Student: Which surface does this minibinder cover on its target, a calcium-binding protein from Microcystis?

Target: MTGGSGRDFFRYNSRTEGIDTIADFNVLDDTILVSRSGFSGGLTVGTLLNTQFTTGTSATTSAHRFIYNASNGQLLYDIDGTGTTAASQIATLSPTLAVTASNFVVF

Starting binder: MSKLKPEEVEAELQKLLNEGASKEEAQKVIKKWAKAMNEDGADAEVQEAFAKAVEALIDKLDELEKS

Computed backbone of the complex, before any changes:
Amino acid sequence: MTGGSGRDFFRYNSRTEGIDTIADFNVLDDTILVSRSGFSGGLTVGTLLNTQFTTGTSATTSAHRFIYNASNGQLLYDIDGTGTTAASQIATLSPTLAVTASNFVVF
Amino acid sequence: MSKLKPEEVEAELQKLLNEGASKEEAQKVIKKWAKAMNEDGADAEVQEAFAKAVEALIDKLDELEKS
């Protein structure tokens, strides 16, 4: 059981670090920390911009970077949104979570 | 509307690192500044101060967790 205060940050240094499963991610308590330099794609330091986050199966604008699929819990990263580079999975969370841009901090 | 000052962001995050703050405390302060940067605006100097100080703090917390 890894709930509660045991792990409040889920740090990702690059988009190629292999895929974690975060079975107990809590949208009220937990934060995904991402390295701007390790992810590329023009992330802005601070709370992830709402324009850079979406739910669904893929990016729908050129600005989207993180995509959360509530049907299967996949968290994807896309360096160019609707561009030619395909999104890649960085983590699996629980399905049906209310993940938003406010759950991400870029540093 | 005032802009954030890089020295204030750095000083608070550095204080947490120096005092050995918990992950929970670090999360609260990191999220406070990250939100303020989006709401009040942050120039490159503020962004760099936040990123550098957060990286140092999180590196320390990760090191303690692994040991």

Tutor: It covers a hydrophobic patch on the target's strands, made of Phe9, Leu33, Val105 and Phe107. Around it lie the target's charged Arg7, Asp8 and Arg11, and a loop running from Val45 to Leu49. The binder lays its second and third helices across this surface. Every structure and outcome here is a computed prediction, with no binding measurement behind it.

Student: The first step is p.Glu24Ala/p.Ala34Glu/p.Asn38Asp. What do those binder residues touch, and how does the variant compare with the parent, the best design so far?

Tutor: Glu24 grazes target Asp8, Ala34 rests on target Gly46 and Val105, and both Ala34 and Asn38 hydrogen-bond to target Thr47. The step is a large predicted loss, leaving no reliable placement for the binder. Glutamate may be too big and charged for alanine's close fit, though no swap is isolated.

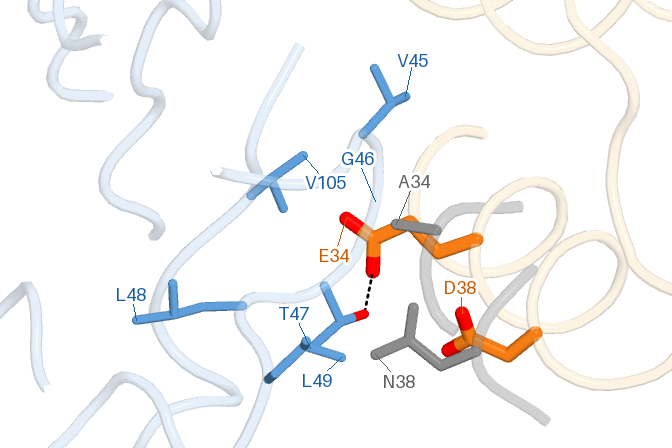
Binder swaps p.Ala34Glu/p.Asn38Asp near target Gly46, Thr47 and Val105, with old side chains gray, new ones orange and target residues blue. Dashes in these pictures mark polar contacts in a single prediction; some don't hold up in repeat predictions, and the text doesn't count them.

Student: What about p.Glu24Tyr/p.Gln27His/p.Ala34Gln/p.Phe50Tyr?

Tutor: Binder Gln27 touches target Phe9 and hydrogen-bonds to Asp29 and Thr31, while Phe50 covers target Val45, Val105 and Phe107. Again the predicted loss is large. Tyr24 and His27 reach target Arg7 and Gln34 bonds to target Thr47, but Tyr50 leaves target Val45 and Phe107. Weaker hydrophobic packing may outweigh the additions.

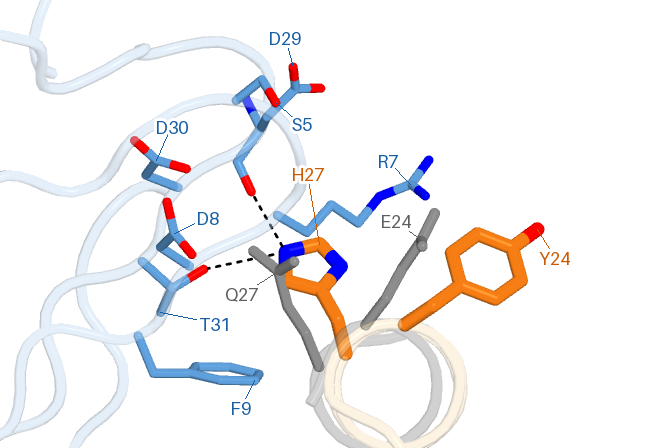
Binder swaps p.Glu24Tyr/p.Gln27His beside target Arg7, Phe9, Asp29 and Thr31.

Student: And p.Ile30Val/p.Lys31Glu/p.Ala34Gly/p.Phe50Tyr?

Tutor: Binder Ile30 lies on target Phe9, and Lys31 only skims the surface. This gives a predicted loss. Val30 keeps that contact, but Gly34 retains just a backbone bond to target Thr47, and Tyr50 again misses target Phe107. Both alanine's methyl and phenylalanine's plain ring probably matter.

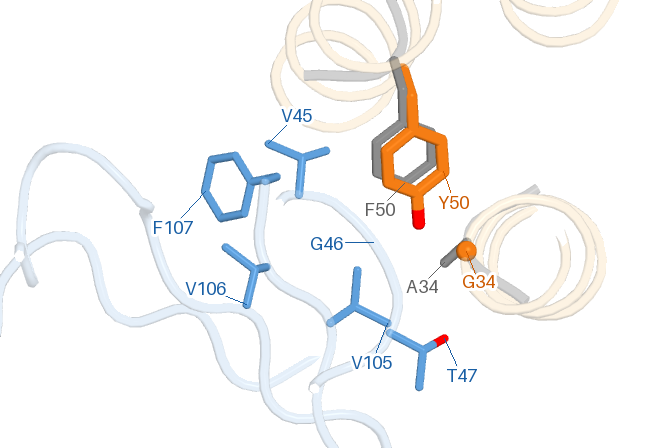
Binder swaps p.Ala34Gly/p.Phe50Tyr with target Val45, Thr47, Val105 and Phe107.

Student: How does p.Glu24Gln/p.Gln27Arg/p.Met37Trp/p.Ala51Gly fare?

Tutor: Binder Met37 and Ala51 both meet target Val45, and Ala51 also meets target Phe107. A loss is predicted, so the starting design remains the parent. Arg27 trades glutamine's hydrogen bonds for a salt bridge to target Asp8, Trp37 stays on target Val45, and Gly51 hardly reaches anything. Glycine may also loosen the helix.

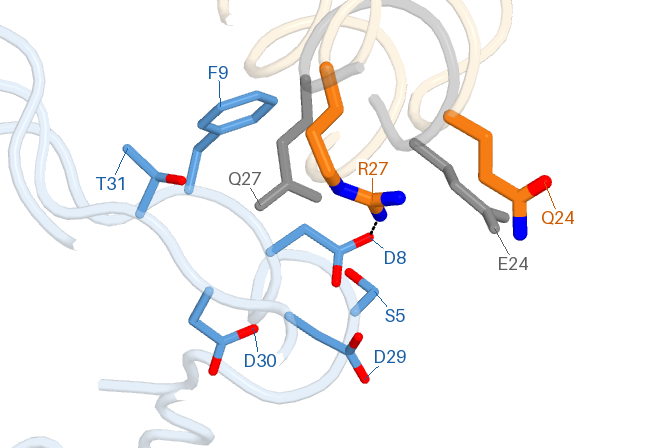
Binder swaps p.Glu24Gln/p.Gln27Arg near target Asp8, Phe9 and Thr31.

Student: What does p.Glu55Asn do alone?

Tutor: Binder Glu55 leans against target Phe107. Replacing it brings a predicted gain, and this variant becomes the parent. Asn55 hydrogen-bonds to target Arg11. Farther away, binder Lys23 and Glu24 settle against target Arg7, and Lys23 pairs with target Asp8. A short neutral amide plausibly suits the border between an aromatic ring and an arginine, offering a bond without putting charge against the ring.

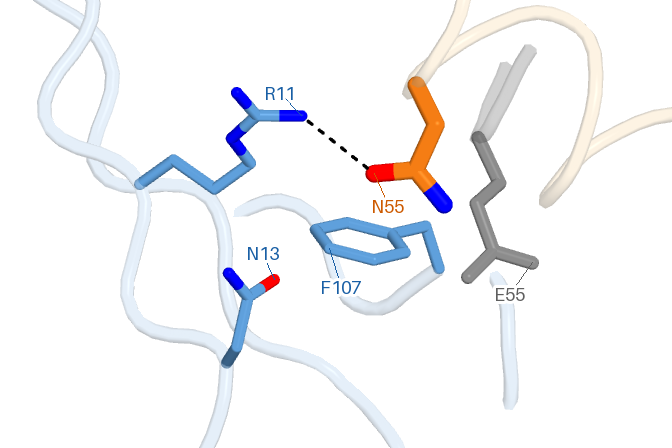
Binder swap p.Glu55Asn with target Arg11, Asn13 and Phe107.

Student: Next comes p.Glu24Arg/p.Asn38Met/p.Ala51Val.

Tutor: In this parent, Glu24 forms a salt bridge with target Arg7, Asn38 bonds to target Thr47, and Ala51 touches target Phe107. The result is a predicted loss. Val51 adds contact with target Val45, but Met38 meets the threonine without bonding and Arg24 has no lasting partner. Target Arg7 may repel a second arginine.

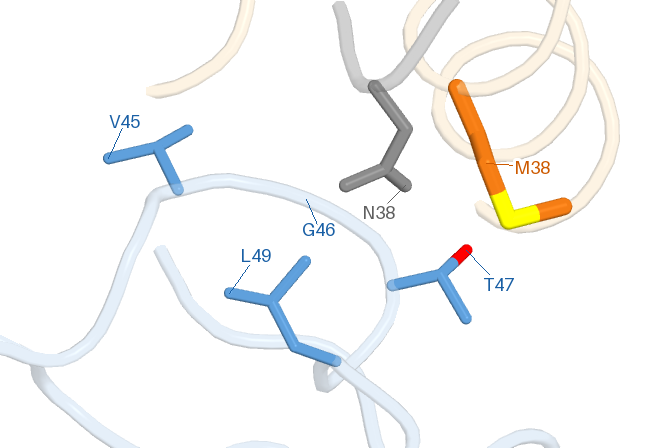
Binder swap p.Asn38Met beside target Gly46, Thr47 and Leu49.

Student: What happens with p.Ala34Gln by itself?

Tutor: Binder Ala34 nestles against target Gly46 and Val105, and this one swap produces a predicted loss. Gln34 bonds to the target backbone at Gly46 and Phe104, yet binder Asn38 loses its bond to the backbone of target Thr47, and binder Glu24 its salt bridge. The longer side chain seems to disturb the surrounding fit, so new hydrogen bonds need not pay off.

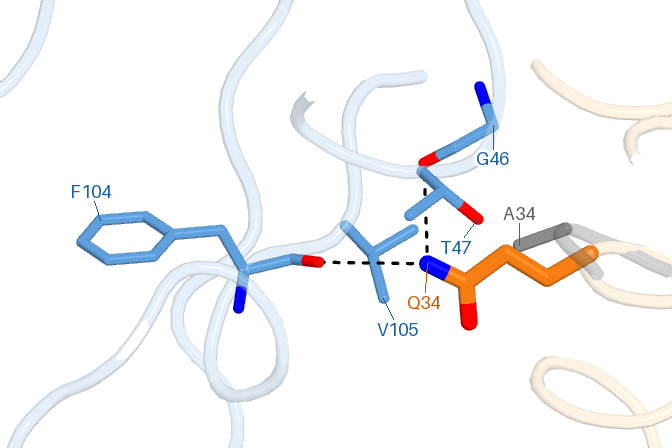
Binder swap p.Ala34Gln among target Gly46, Thr47, Phe104 and Val105.

Student: And within p.Ala34Gln/p.Val54Asp/p.Ile58Trp/p.Asp59Tyr?

Tutor: Binder Val54 covers target Leu33 and Phe107, Ile58 covers target Phe9, Arg11 and Leu33, and Asp59 pairs with that arginine. Here the predicted loss is large. No dependable bound arrangement emerges, so I can only infer that burying aspartate and inserting bulky tryptophan spoil the hydrophobic center.

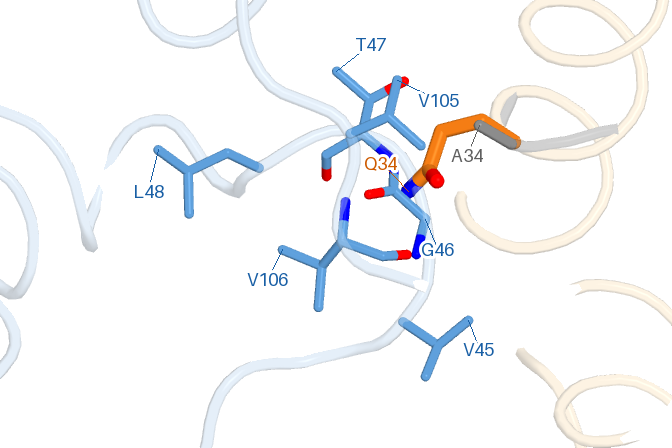
Binder swap p.Ala34Gln, overlaid on the parent's pose, near target Gly46, Thr47 and Val105.

Student: What of p.Ile30His/p.Asn38Gln/p.Ile58Tyr?

Tutor: Both binder isoleucines touch target Phe9, while Asn38 holds the target loop at Gly46 and Thr47. Another large predicted loss follows, with the binder's position uncertain. More polar, rigid rings may fit poorly where the isoleucines sit, but the three effects cannot be separated.

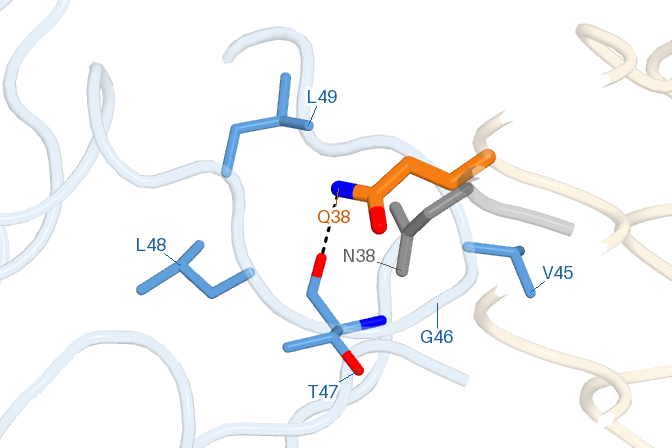
Binder swap p.Asn38Gln by the target loop from Val45 to Leu49.

Student: How about p.Lys23Glu/p.Gln27Thr/p.Gln47Pro/p.Asn55Gln?

Tutor: Binder Lys23 pairs with target Asp8. Gln27 bonds to target Arg7, Asp29 and Thr31, Gln47 to target Arg36, and Asn55 to target Arg11. The prediction is a large loss. Glu23 finds a salt bridge with target Arg7, but the other three positions lose their hydrogen bonds, and binder Glu24 leaves that arginine. Proline may also strain the third helix.

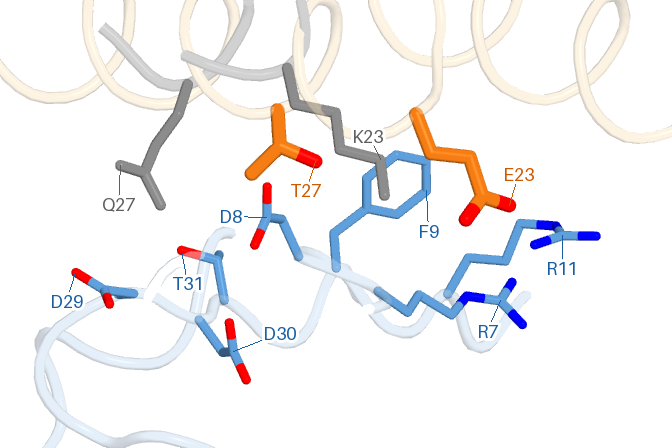
Binder swaps p.Lys23Glu/p.Gln27Thr with target Arg7, Asp8 and Phe9.

Student: What follows from p.Met1Ser/p.Gln27Trp/p.Gln47Glu?

Tutor: Binder Met1 has no stable target contact. Besides their hydrogen bonds, Gln27 touches target Arg7 and Phe9, and Gln47 touches target Val45. This step yields a predicted gain, and all three swaps enter the parent. Trp27 gives up the bonds but lies against target Arg7 and Phe9, Glu47 forms a salt bridge with target Arg36, and Ser1 stays unengaged. A broad ring suits both arginine's flat end and phenylalanine, so packing, charge pairing or both could be responsible.

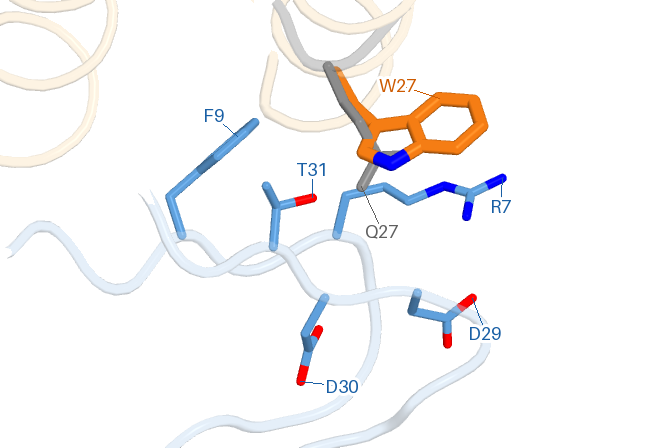
Binder swap p.Gln27Trp beside target Arg7, Phe9 and Thr31.

Student: Then p.Trp27Tyr/p.Glu47Leu/p.Phe50Trp?

Tutor: Binder Trp27 and Glu47 hold the contacts just described, and Phe50 spans target Val45, Val105 and Phe107. It comes out as a predicted loss. Tyr27 lets go of target Phe9, Leu47 cannot pair with target Arg36, and Trp50 exchanges target Val105 for a bond to the backbone of Val106. Any of those missing contacts could contribute.

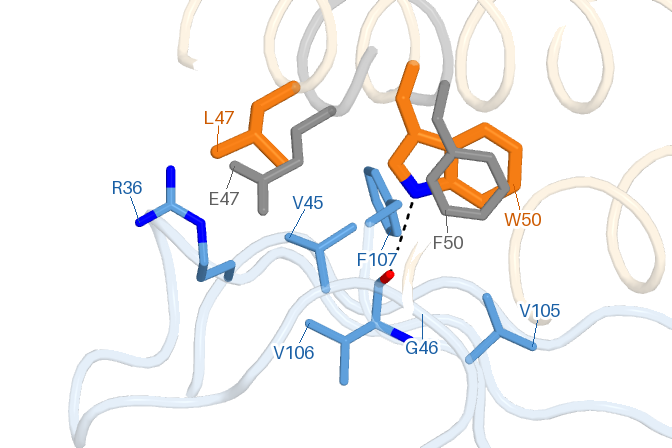
Binder swaps p.Glu47Leu/p.Phe50Trp near target Arg36, Val45, Val106 and Phe107.

Student: What about the charge reversal p.Asp40Lys?

Tutor: Binder Asp40, on the second helix, has no regular partner on the target. The prediction is essentially unchanged, and the parent stays. Lys40 finds no partner either, which probably explains why its charge matters little.

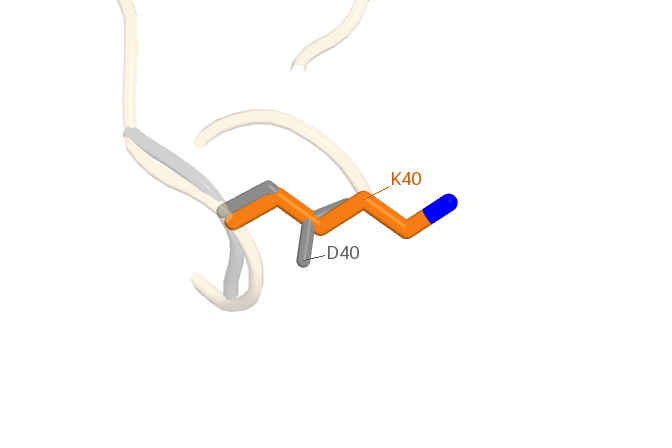
Binder swap p.Asp40Lys, with no target residue near enough to draw.

Student: And p.Ala26Glu/p.Lys35Asn/p.Ala51Pro/p.Asp59Asn?

Tutor: Binder Ala26 touches target Phe9, Lys35 brushes target Thr47, Ala51 meets target Phe107, and Asp59 pairs with target Arg11. A large loss is predicted. Asn35 gains a bond to the threonine, but Glu26 scarcely reaches its neighbor and Asn59 reduces a salt bridge to a hydrogen bond. Pro51 keeps its contact, yet lacks the backbone hydrogen a helix needs and likely distorts it.

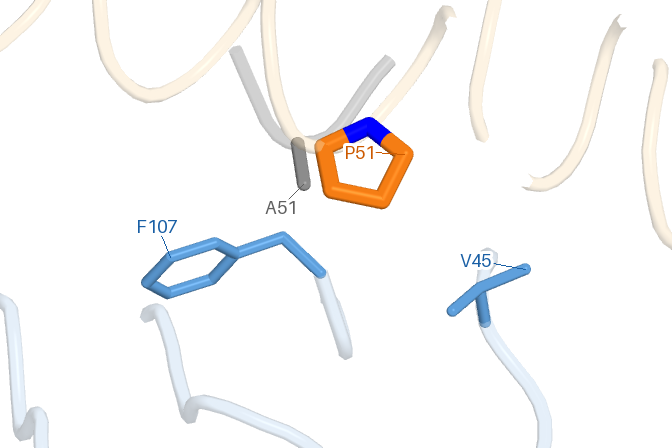
Binder swap p.Ala51Pro with target Val45 and Phe107.

Student: Where does p.Glu24Arg/p.Lys35Pro/p.Met37Lys/p.Asn38His lead?

Tutor: Binder Glu24 pairs with target Arg7, and the other three line the target loop from Val45 to Thr47. It leads to a large predicted loss, with no trustworthy complex to inspect. Plausible causes are proline within a helix, charge against a valine, and arginine facing arginine.

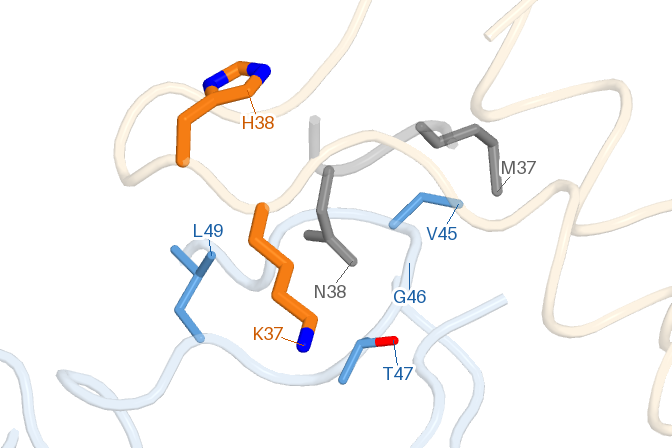
Binder swaps p.Met37Lys/p.Asn38His, overlaid on the parent's pose, near target Val45, Gly46 and Thr47.

Student: How does p.Glu25Thr/p.Val29Leu/p.Met37Ile/p.Asn38Gln compare?

Tutor: Binder Glu25 and Val29 make no lasting target contact, Met37 touches target Val45, and Asn38 bonds to target Thr47. The four swaps give a predicted gain and are carried forward. Ile37 covers target Val45 and Gly46, Gln38 rests on target Thr47 and Leu49, and binder Ala34 bonds to that threonine backbone to backbone. A closer fit along the loop may make up for asparagine's bonds. Gln38 also appears in an earlier large loss, so the accompanying swaps evidently matter.

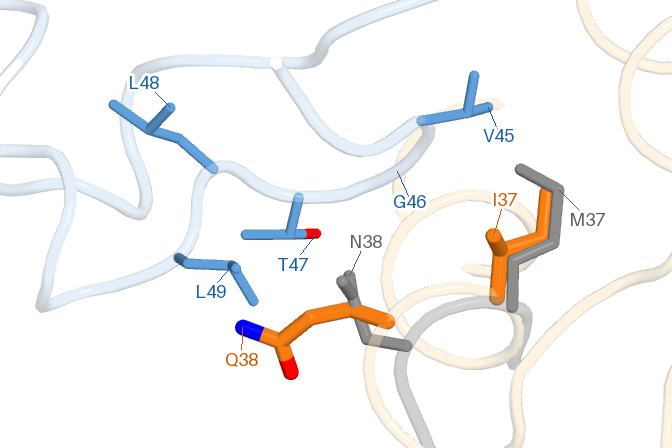
Binder swaps p.Met37Ile/p.Asn38Gln along target Val45, Gly46, Thr47 and Leu49.

Student: What does p.Asp62Glu do?

Tutor: Binder Asp62 forms a salt bridge with target Arg11. The predicted outcome is about level, so the parent keeps aspartate. Glu62 makes the same bridge, suggesting that either length of acid serves.

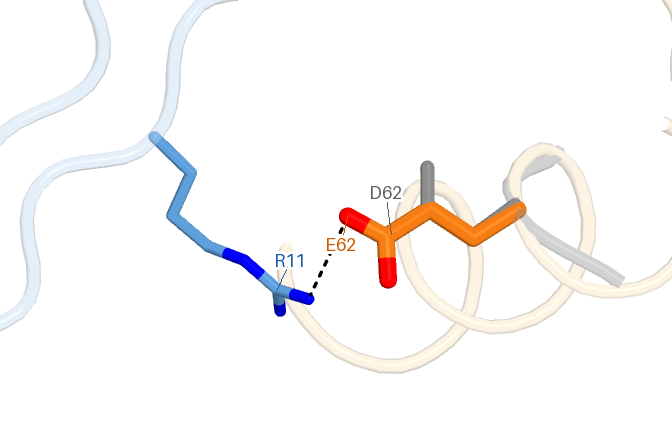
Binder swap p.Asp62Glu beside target Arg11.

Student: And p.Glu24Lys/p.Trp27Leu/p.Lys35Glu/p.Leu61Val?

Tutor: Binder Glu24 and Trp27 engage target Arg7, Trp27 and Leu61 touch target Phe9, and the backbone of Lys35 bonds to target Thr47. This is a large predicted loss. Val61 keeps its contact, but Lys24 and Leu27 leave the arginine, Glu35 loses the bond, and binder Ile30 comes off target Phe9 and Val105. Reversed charge and a missing ring may together shift the second helix.

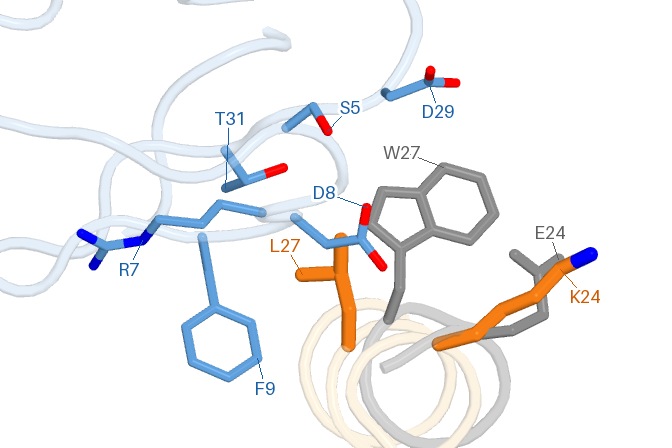
Binder swaps p.Glu24Lys/p.Trp27Leu near target Arg7, Asp8, Phe9 and Thr31.

Student: Which design is best overall?

Tutor: The parent carrying p.Met1Ser/p.Glu25Thr/p.Gln27Trp/p.Val29Leu/p.Met37Ile/p.Asn38Gln/p.Gln47Glu/p.Glu55Asn. It shows a large predicted gain over the start, and its interface is modelled with confidence.

Its sequence: SSKLKPEEVEAELQKLLNEGASKETAWKLIKKWAKAIQEDGADAEVEEAFAKAVNALIDKLDELEKS

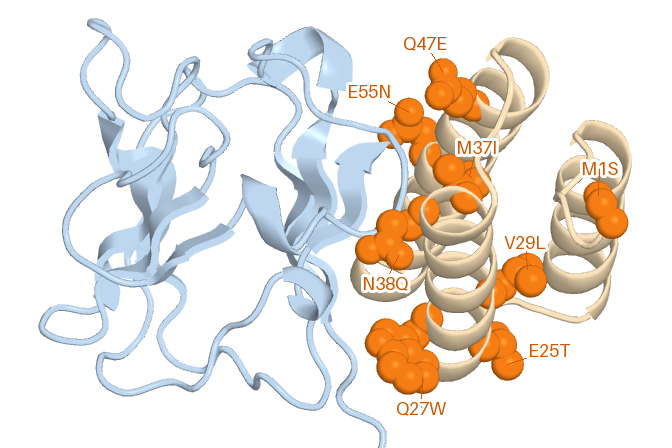
The whole final complex, with the target pale blue, the binder pale orange and side chains that differ from the start as orange spheres.

Student: So what does this target want from a binder?

Tutor: The predictions favor a hydrophobic center, with binder Ile30, Phe50, Ala51, Val54, Ile58 and Leu61 covering target Phe9, Leu33, Val105 and Phe107, and the broad ring of Trp27 against target Arg7 and Phe9. Along the target loop, they favor a small alanine at binder position 34, with Ile37 and Gln38 packed alongside.

Around the rim they favor complementary partners: Lys23 for target Asp8, Glu24 for target Arg7, Glu47 for target Arg36, and Asp59, an acid at 62 and neutral Asn55 for target Arg11.

They disfavor longer side chains at binder position 34, positive charge at 24, larger rings at 50, polar or charged groups in the center, and proline or glycine in the contacting helices. The preferences for Asn55 over glutamate and Ala34 over glutamine rest on single swaps; most others come from combined swaps or modelled contacts and are less certain.